# Substitutions in a minibinder against a Rosa leucine-rich repeat protein

The target is a putative leucine-rich repeat domain, L domain-containing protein from Rosa.

Target sequence: MELVTVLNIFTSIDFSCNRFNGSIPEKIGELKSLHALNLSNNALTGVVPSSLCNLSQLESLDLSKNKLSGQIPPALTKLTFLAFLNLSYNQLVGRIPSGAQFSTFDAASFKGNKGLWGLH

Starting minibinder sequence: QRRQDFRLVVTPPARDARRLALAARVTVDGDTARAVFDMKLSLDEALDLAVAFIRSFGDDDVYISLRRRR

The predicted pose of the binder on its target:
């Protein structure tokens, strides 16, 4: 179990609760040194960009409470340092990726997506 | 994406406070500095700005947040 760090210690972005709409831009994958990303509680639509797999240092990802659709990109299992994931309350569909750290996330991480299924 | 009025807060280590003082209201609290900008941004523009700040601070850790101005 890694030590949980305070946000001020690692490079992080908190854009939550801001009424952003539209899709998450693919350029999000350019934030290579990012350890935490929070886009929760907006009106974001479209897919979870697979370019998020490029954020190899990412430890915390919160995209909850949006209108994101499509499948959870399986490439996210490549985020070997990811310790916190919240995709709850979206419009995601398909199988929850299995393997690597995804097997450790609680069902709460996926709650509120009627179209998701899989082992949890 | 529509542009909205935001308060952008950037929180790098205090040793980097001088880099921010030319562009923002800057306060220092122990080991961190806090710079506040009021600006209109879309998500795309906010992410571009985040990239620029992270690159500007190199290996230093930085916290970047937005809140809508209410």
């Amino acid at each position: 179990m890694e030590l949980v760090t305070v946000l001020n210690i690692f490079t992080s972005i908190d854009f939550s609760c801001n009424r952003f709409n539209g899709s998450i831009p693919e350029k999000i994958g350019e934030l290579k040194s990012l350890h935490a990303l929070n886009l929760s509680n907006n009106a974001l639509t479209g897919v979870v960009p697979s370019s998020l797999c490029n954020l190899s240092q990412l430890e915390s990802l919160d995209l909850s409470k949006n209108k994101l659709s499509g499948q959870i990109p399986p490439a996210l299992t490549k985020l070997t340092f990811l310790a916190f994931l919240n995709l709850s309350y979206n419009q995601l569909v398909g199988r929850i990726p299995s393997g690597a750290q995804f097997s450790t996330f609680d069902a709460a991480s996926f709650k509120g997506n009627k179209g998701l299924w899989g082992l949890h | 994406q529509r542009r909205q009025d935001f308060r952008l807060v950037v929180t790098p280590p205090a040793r980097d406070a001088r880099r921010l003082a030319l562009a923002a209201r800057v306060t220092v609290d122990g080991d961190t500095a806090r710079a506040v900008f009021d600006m209109k941004l879309s998500l795309d523009e906010a992410l571009d700005l985040a990239v620029a700040f992270i690159r500007s601070f190199g290996d230093d850790d930085v916290y970047i947040s937005l809140r809508r101005r209410r």

All structures and binding outcomes here come from computation, and none was measured.

## The binder's first helix and fourth strand

The first candidate changes binder Leu47 to Ala, Val51 to Ile, Leu66 to Arg and Arg70 to Glu, and predicted affinity falls sharply. No reliable complex is modelled. In the starting design, helix residue Leu47 lies against target Phe15, Pro25 and Ile28, and strand residue Leu66 against target Phe15 and Phe20. Shrinking one and charging the other may disrupt this nonpolar contact, although their effects cannot be separated. The starting sequence remains the working design.

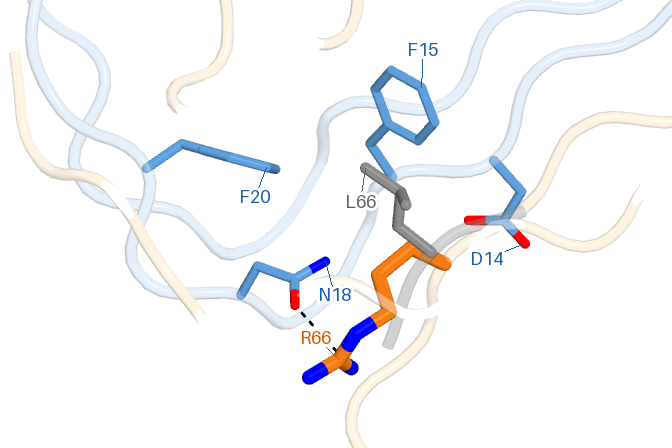
Leu66 to Arg near target Asp14, Phe15, Asn18 and Phe20, with the old side chain gray, the new one orange and target residues blue. In every panel, a dashed line is a polar contact in that particular model; a bond that most other predictions lack is treated as absent in the text.

Leu43 to Phe with Val51 to Ile, both in the helix, is predicted to strengthen binding. Phe43 stays against target Phe15 and Phe20 and exchanges Pro25 for Leu39 and Leu44. Ile51 keeps target Leu31 and also reaches Lys27, while binder Arg55 gains a salt bridge to target Glu30. The larger side chains may cover the hydrophobic surface more fully, and both enter the working design.

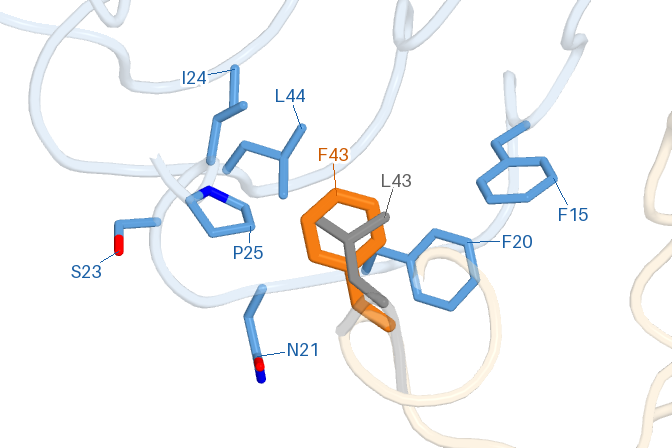
Leu43 to Phe among target Phe15, Phe20, Pro25 and Leu44.

Changing Tyr63 to Met and Arg68 to Trp in the fourth strand ranks far worse. Tyr63 had rested on target Ser12 and Asp14, while Arg68 lay against target Arg19 and hydrogen-bonded through its backbone to Asn18. More hydrophobic replacements may suit this polar stretch poorly, but there is no dependable structure in which to check. Neither is kept.

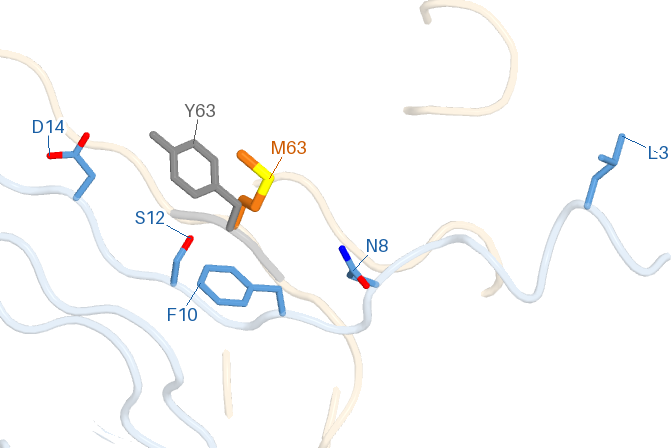
Tyr63 to Met near target Phe10, Ser12 and Asp14.

## The surface around target Phe15 and Phe20

With binder Gln4 to Leu, Phe6 to Asn, Asp61 to Met and Leu66 to Thr, predicted affinity is lower. Thr66 preserves the leucine's contacts and adds a hydrogen bond to target Asn18. In the first strand, however, Asn6 gives up the packing of Phe6 against target Asn18 and Phe20, and the helix loses contact with target Ile13. Reduced nonpolar coverage is a plausible cause, and the working design stands.

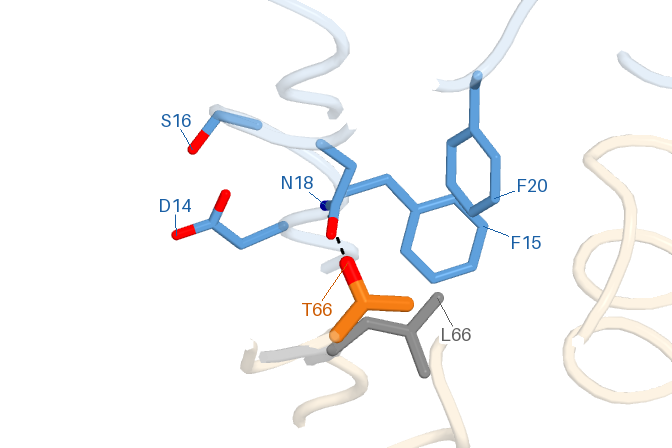
Leu66 to Thr beside target Asp14, Phe15, Asn18 and Phe20.

Predicted affinity rises when Arg2 to Asn is paired with Leu66 to Ala. Arg2 had no lasting contact, whereas the backbone of Asn2 hydrogen-bonds to target Asn21. Ala66 no longer reaches target Phe20, but it keeps Phe15 and the backbone pairing with Asp14, and gains a backbone hydrogen bond to Asn18. A large side chain thus seems unnecessary at position 66. Both substitutions are carried forward.

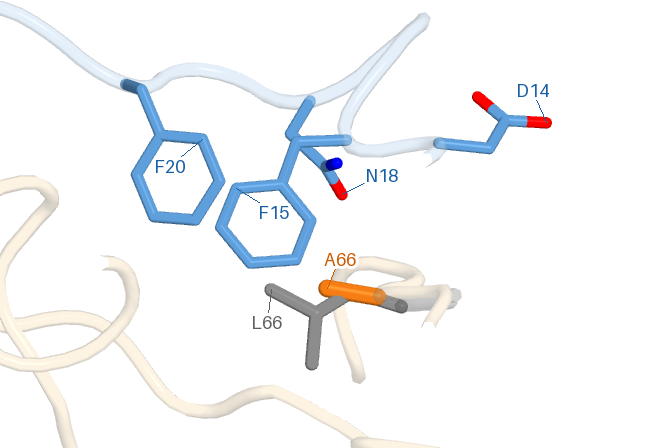
Leu66 to Ala beside target Asp14, Phe15, Asn18 and Phe20.

Gln4 to Leu with Arg70 to Gln leaves predicted affinity about the same. Position 4 trades a hydrogen bond to the backbone of target Arg19 for packing against Phe20, perhaps an even exchange. Position 70, at the binder's C terminus, engages the target in neither form. The pair is not adopted.

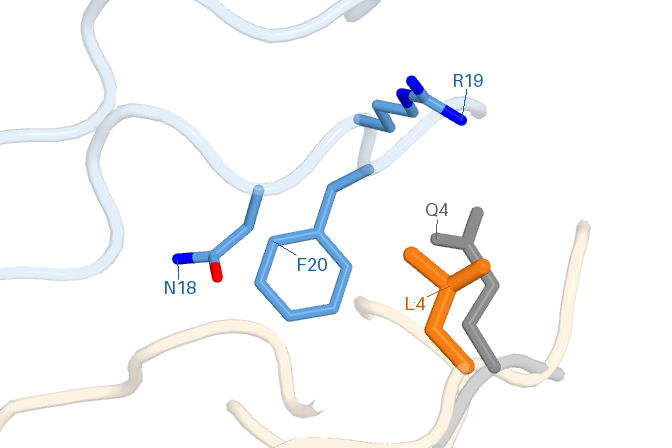
Gln4 to Leu next to target Asn18, Arg19 and Phe20.

A candidate combining Gln4 to Leu, Phe37 to Ile, Phe43 to Leu and Asp60 to His ranks better. Ile37, in the third strand, reaches target Phe15, which Phe37 did not. The restored Leu43 regains target Pro25 and releases Leu39. His60 only grazes the target, but neighbouring binder residues Asp61 and Val62 gain hydrogen bonds to the backbone of target Phe10. Leu4 makes no persistent contact, so the benefit may come from the repacking or the longer strand pairing. All four join the working design.

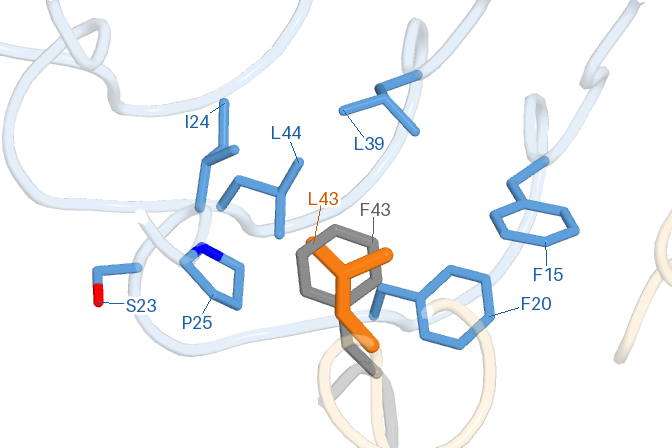
Phe43 to Leu among target Phe15, Phe20, Ile24, Pro25 and Leu44.

## The hydrophobic centre and the paired strands

Ser42 to Thr, Leu43 to Phe, Leu47 to Phe and Arg68 to His together are predicted to destabilize the complex severely. Both phenylalanines still find hydrophobic partners, with Phe47 adding target Leu31. Binder Asp44 loses its salt bridge to target Lys27, though Arg55 regains one to Glu30, and His68 only brushes the target. Two rings a helical turn apart may crowd each other, but the contacts do not explain so large a drop. The candidate is set aside.

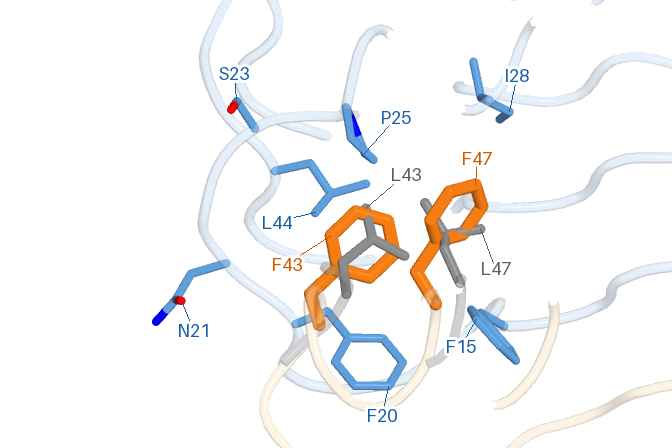
Leu43 to Phe and Leu47 to Phe near target Phe15, Phe20, Pro25 and Ile28.

After Asp61 to Phe and Ile64 to Ser, predicted affinity is far lower, and the binder cannot be placed with confidence. Ile64 had paired its backbone with target Ser12 and Asp14 while its side chain covered Ile13 and Phe15. Serine could make the same backbone bonds but is too small and polar to provide that cover. Phenylalanine, in turn, cannot replace the hydrogen bond from the Asp61 side chain to target Phe10. Either loss could matter, and neither substitution is retained.

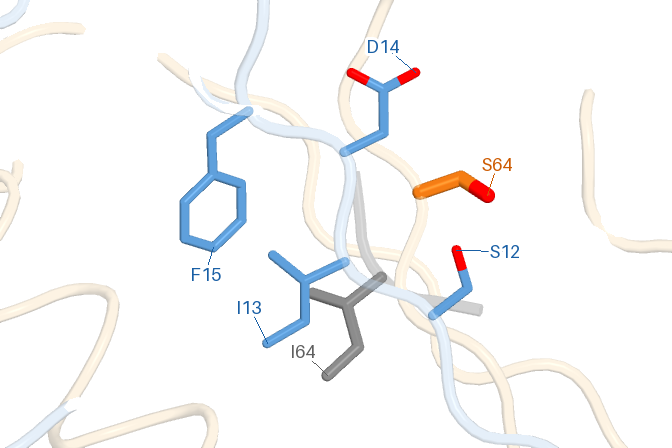
Ile64 to Ser opposite target Ser12, Ile13, Asp14 and Phe15.

The combination of Leu8 to Phe, Pro12 to Val, Leu47 to Phe and Asp59 to Gly is predicted to stabilize the complex. Phe47 keeps target Pro25 and Ile28, leaves Lys27, and extends to Ile13, Phe15, Leu37 and Leu39. Its partners differ from those it had beside Phe43, which suggests that Leu43 may leave the ring room to settle into the hydrophobic centre. Phe8 also gains contact with target Phe15, and the Gly59 backbone hydrogen-bonds to target Thr11 and Ser33, while Val12 stays off the interface. No substitution can be credited alone, and the whole set is carried forward.

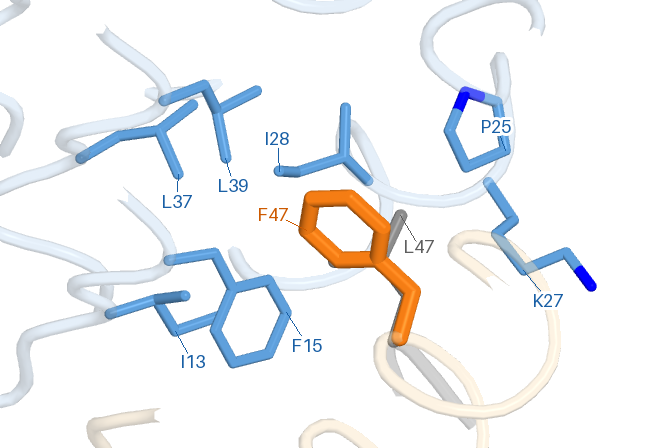
Leu47 to Phe among target Ile13, Phe15, Pro25, Ile28, Leu37 and Leu39.

## The surface around target Phe10 and Thr11

Binder Phe6 to Leu, Gly58 to Ala and Asp61 to Thr give a higher predicted affinity. Leu6 maintains the contact with target Phe20, and Ala58 has no steady partner. In the loop before the fourth strand, Asp61 had contacted target Ile9 and Thr11, whereas Thr61 rests on Phe10 and hydrogen-bonds to its backbone. Threonine's methyl and hydroxyl groups suit that double role. The salt bridge from binder Asp44 to target Lys27 also returns, which may help offset the loss of the Gly59 hydrogen bonds. This becomes the working design.

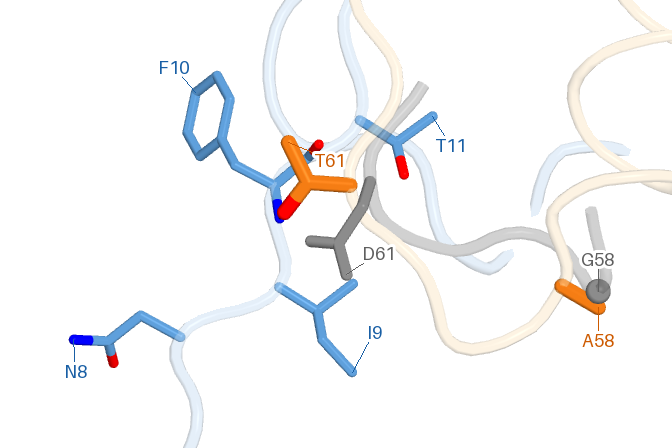
Asp61 to Thr and Gly58 to Ala, shown with target Asn8, Ile9, Phe10 and Thr11.

The candidate carrying Ser42 to Thr, Asp48 to Glu, Ile54 to Val and Arg68 to Glu ranks about level. Glu68 turns a close approach of like charges into a salt bridge with target Arg19, and Glu48 keeps the bridge to target Lys27. However, the shorter Val54 no longer reaches target Ile13, and binder Asp44 loses its salt bridge. Gains and losses may cancel, and the working design is unchanged.

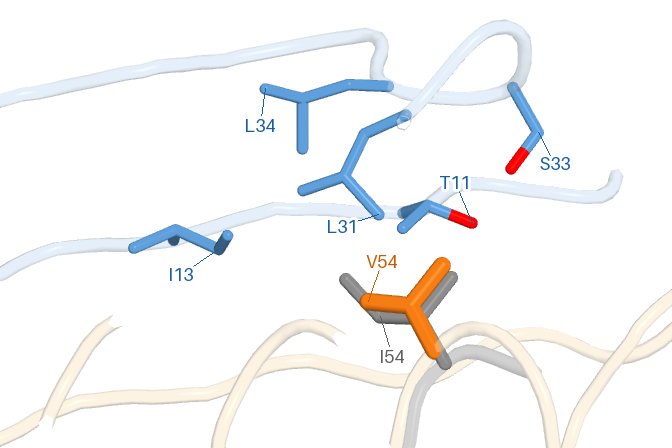
Ile54 to Val near target Thr11, Ile13 and Leu31.

## The fourth strand and the interface margins

Ile37 to Phe, Ser56 to Glu and Arg70 to Gln produce no clear change in predicted affinity. In this background, none of these binder positions holds a contact with the target before or after substitution, which fits the result. They are not taken up.

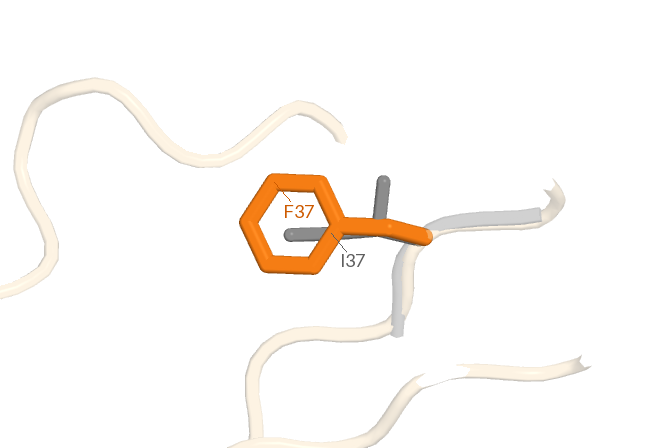
Ile37 to Phe, with no target residue close enough to be drawn.

With Tyr63 to Thr and Arg70 to Gln, predicted affinity holds roughly steady. Tyr63 lies against target Phe10, while the smaller threonine only skims Phe10 and Ser12. The aromatic ring therefore appears dispensable at this stage, although the working design keeps both Tyr63 and Arg70.

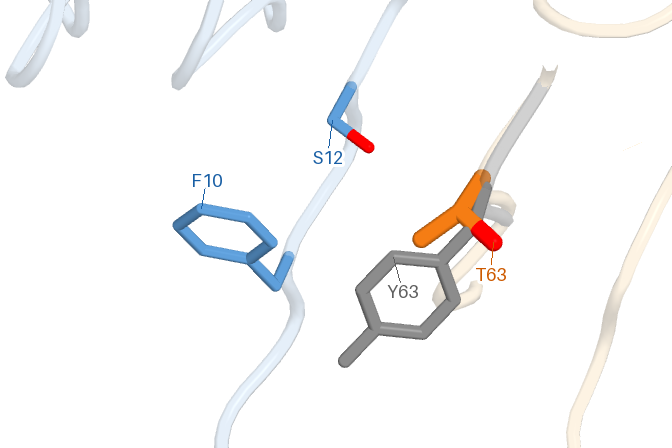
Tyr63 to Thr beside target Phe10 and Ser12.

Changing Ser42 to Trp, His60 to Tyr and Arg67 to Asn is predicted to weaken binding greatly. All three original residues made only glancing contact, and Tyr60 even gains a backbone hydrogen bond to target Thr11, so the local changes explain little. Elsewhere, binder Asn2 loses its hydrogen bonds to target Arg19 and Asn21, which may indicate an indirect disturbance of the N terminus. The substitutions are dropped.

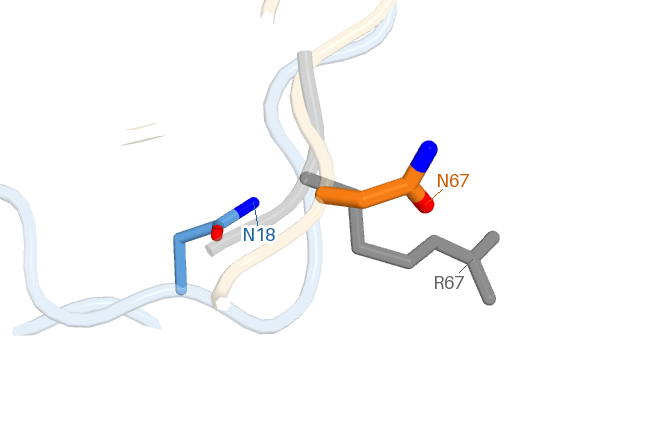
Arg67 to Asn near target Asn18.

Leu22 to Gly, Arg55 to Glu, Val62 to Leu and Tyr63 to Thr leave the ranking essentially unchanged. Leu62 preserves the backbone pairing with target Phe10 and Ser12 but loses the valine's contact with Thr11. Glu55 forfeits the salt bridge to target Glu30, Thr63 leaves target Phe10, and position 22 remains outside the interface. These contacts may be minor, or a new one between binder Phe47 and target Leu31 may compensate. The working design stays as it is.

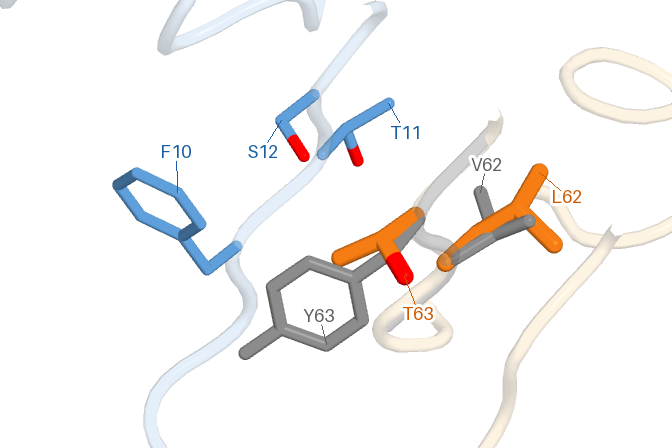
Val62 to Leu and Tyr63 to Thr opposite target Phe10, Thr11 and Ser12.

## The complete interface

The best design overall is the one that introduced Leu6, Ala58 and Thr61. It inherits Asn2, Leu4, Phe8, Val12, Ile37, Phe47, Ile51, Gly59, His60 and Ala66 from earlier candidates. It ranks far better than the starting design, and its interface is predicted with confidence.

Final sequence: QNRLDLRFVVTVPARDARRLALAARVTVDGDTARAVIDMKLSLDEAFDLAIAFIRSFAGHTVYISARRRR

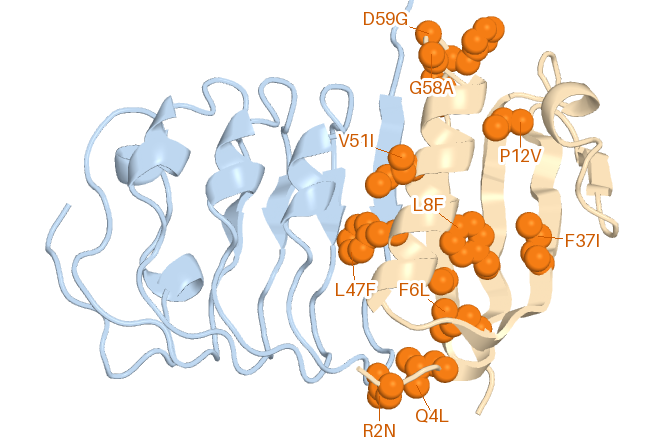
The final complex, with the target pale blue, the binder pale orange and side chains that differ from the start as orange spheres.

The predictions favor a binder that pairs a strand with the target's backbone and covers the adjoining hydrophobic surface with a helix. Binder Val62, Ile64 and Ala66 supply the pairing, from target Phe10 to Asp14. The preferred side chains along this stretch are a small hydrogen-bonding one at 61, a branched nonpolar one at 64 and a small one at 66.

On the helix, the favored arrangement is an aromatic ring at 47 beside leucine at 43, with isoleucines at 51 and 54 over target Leu31. Acidic residues at 44 and 48 complement target Lys27. Near the binder's N terminus, nonpolar residues at 6 and 8 cover target Phe20 and Phe15, and Asn2 hydrogen-bonds to target Arg19 and Asn21. Binder positions 55, 56 and 70 appear tolerant, and 63 accepts threonine.

The changes to avoid are less certain, because each came with others. The predictions disfavor candidates that shrink binder position 47, put a small polar residue at 6 or 64, place arginine at 66, combine phenylalanines at 43 and 47, or add bulky aromatics at 42, 61 or 68.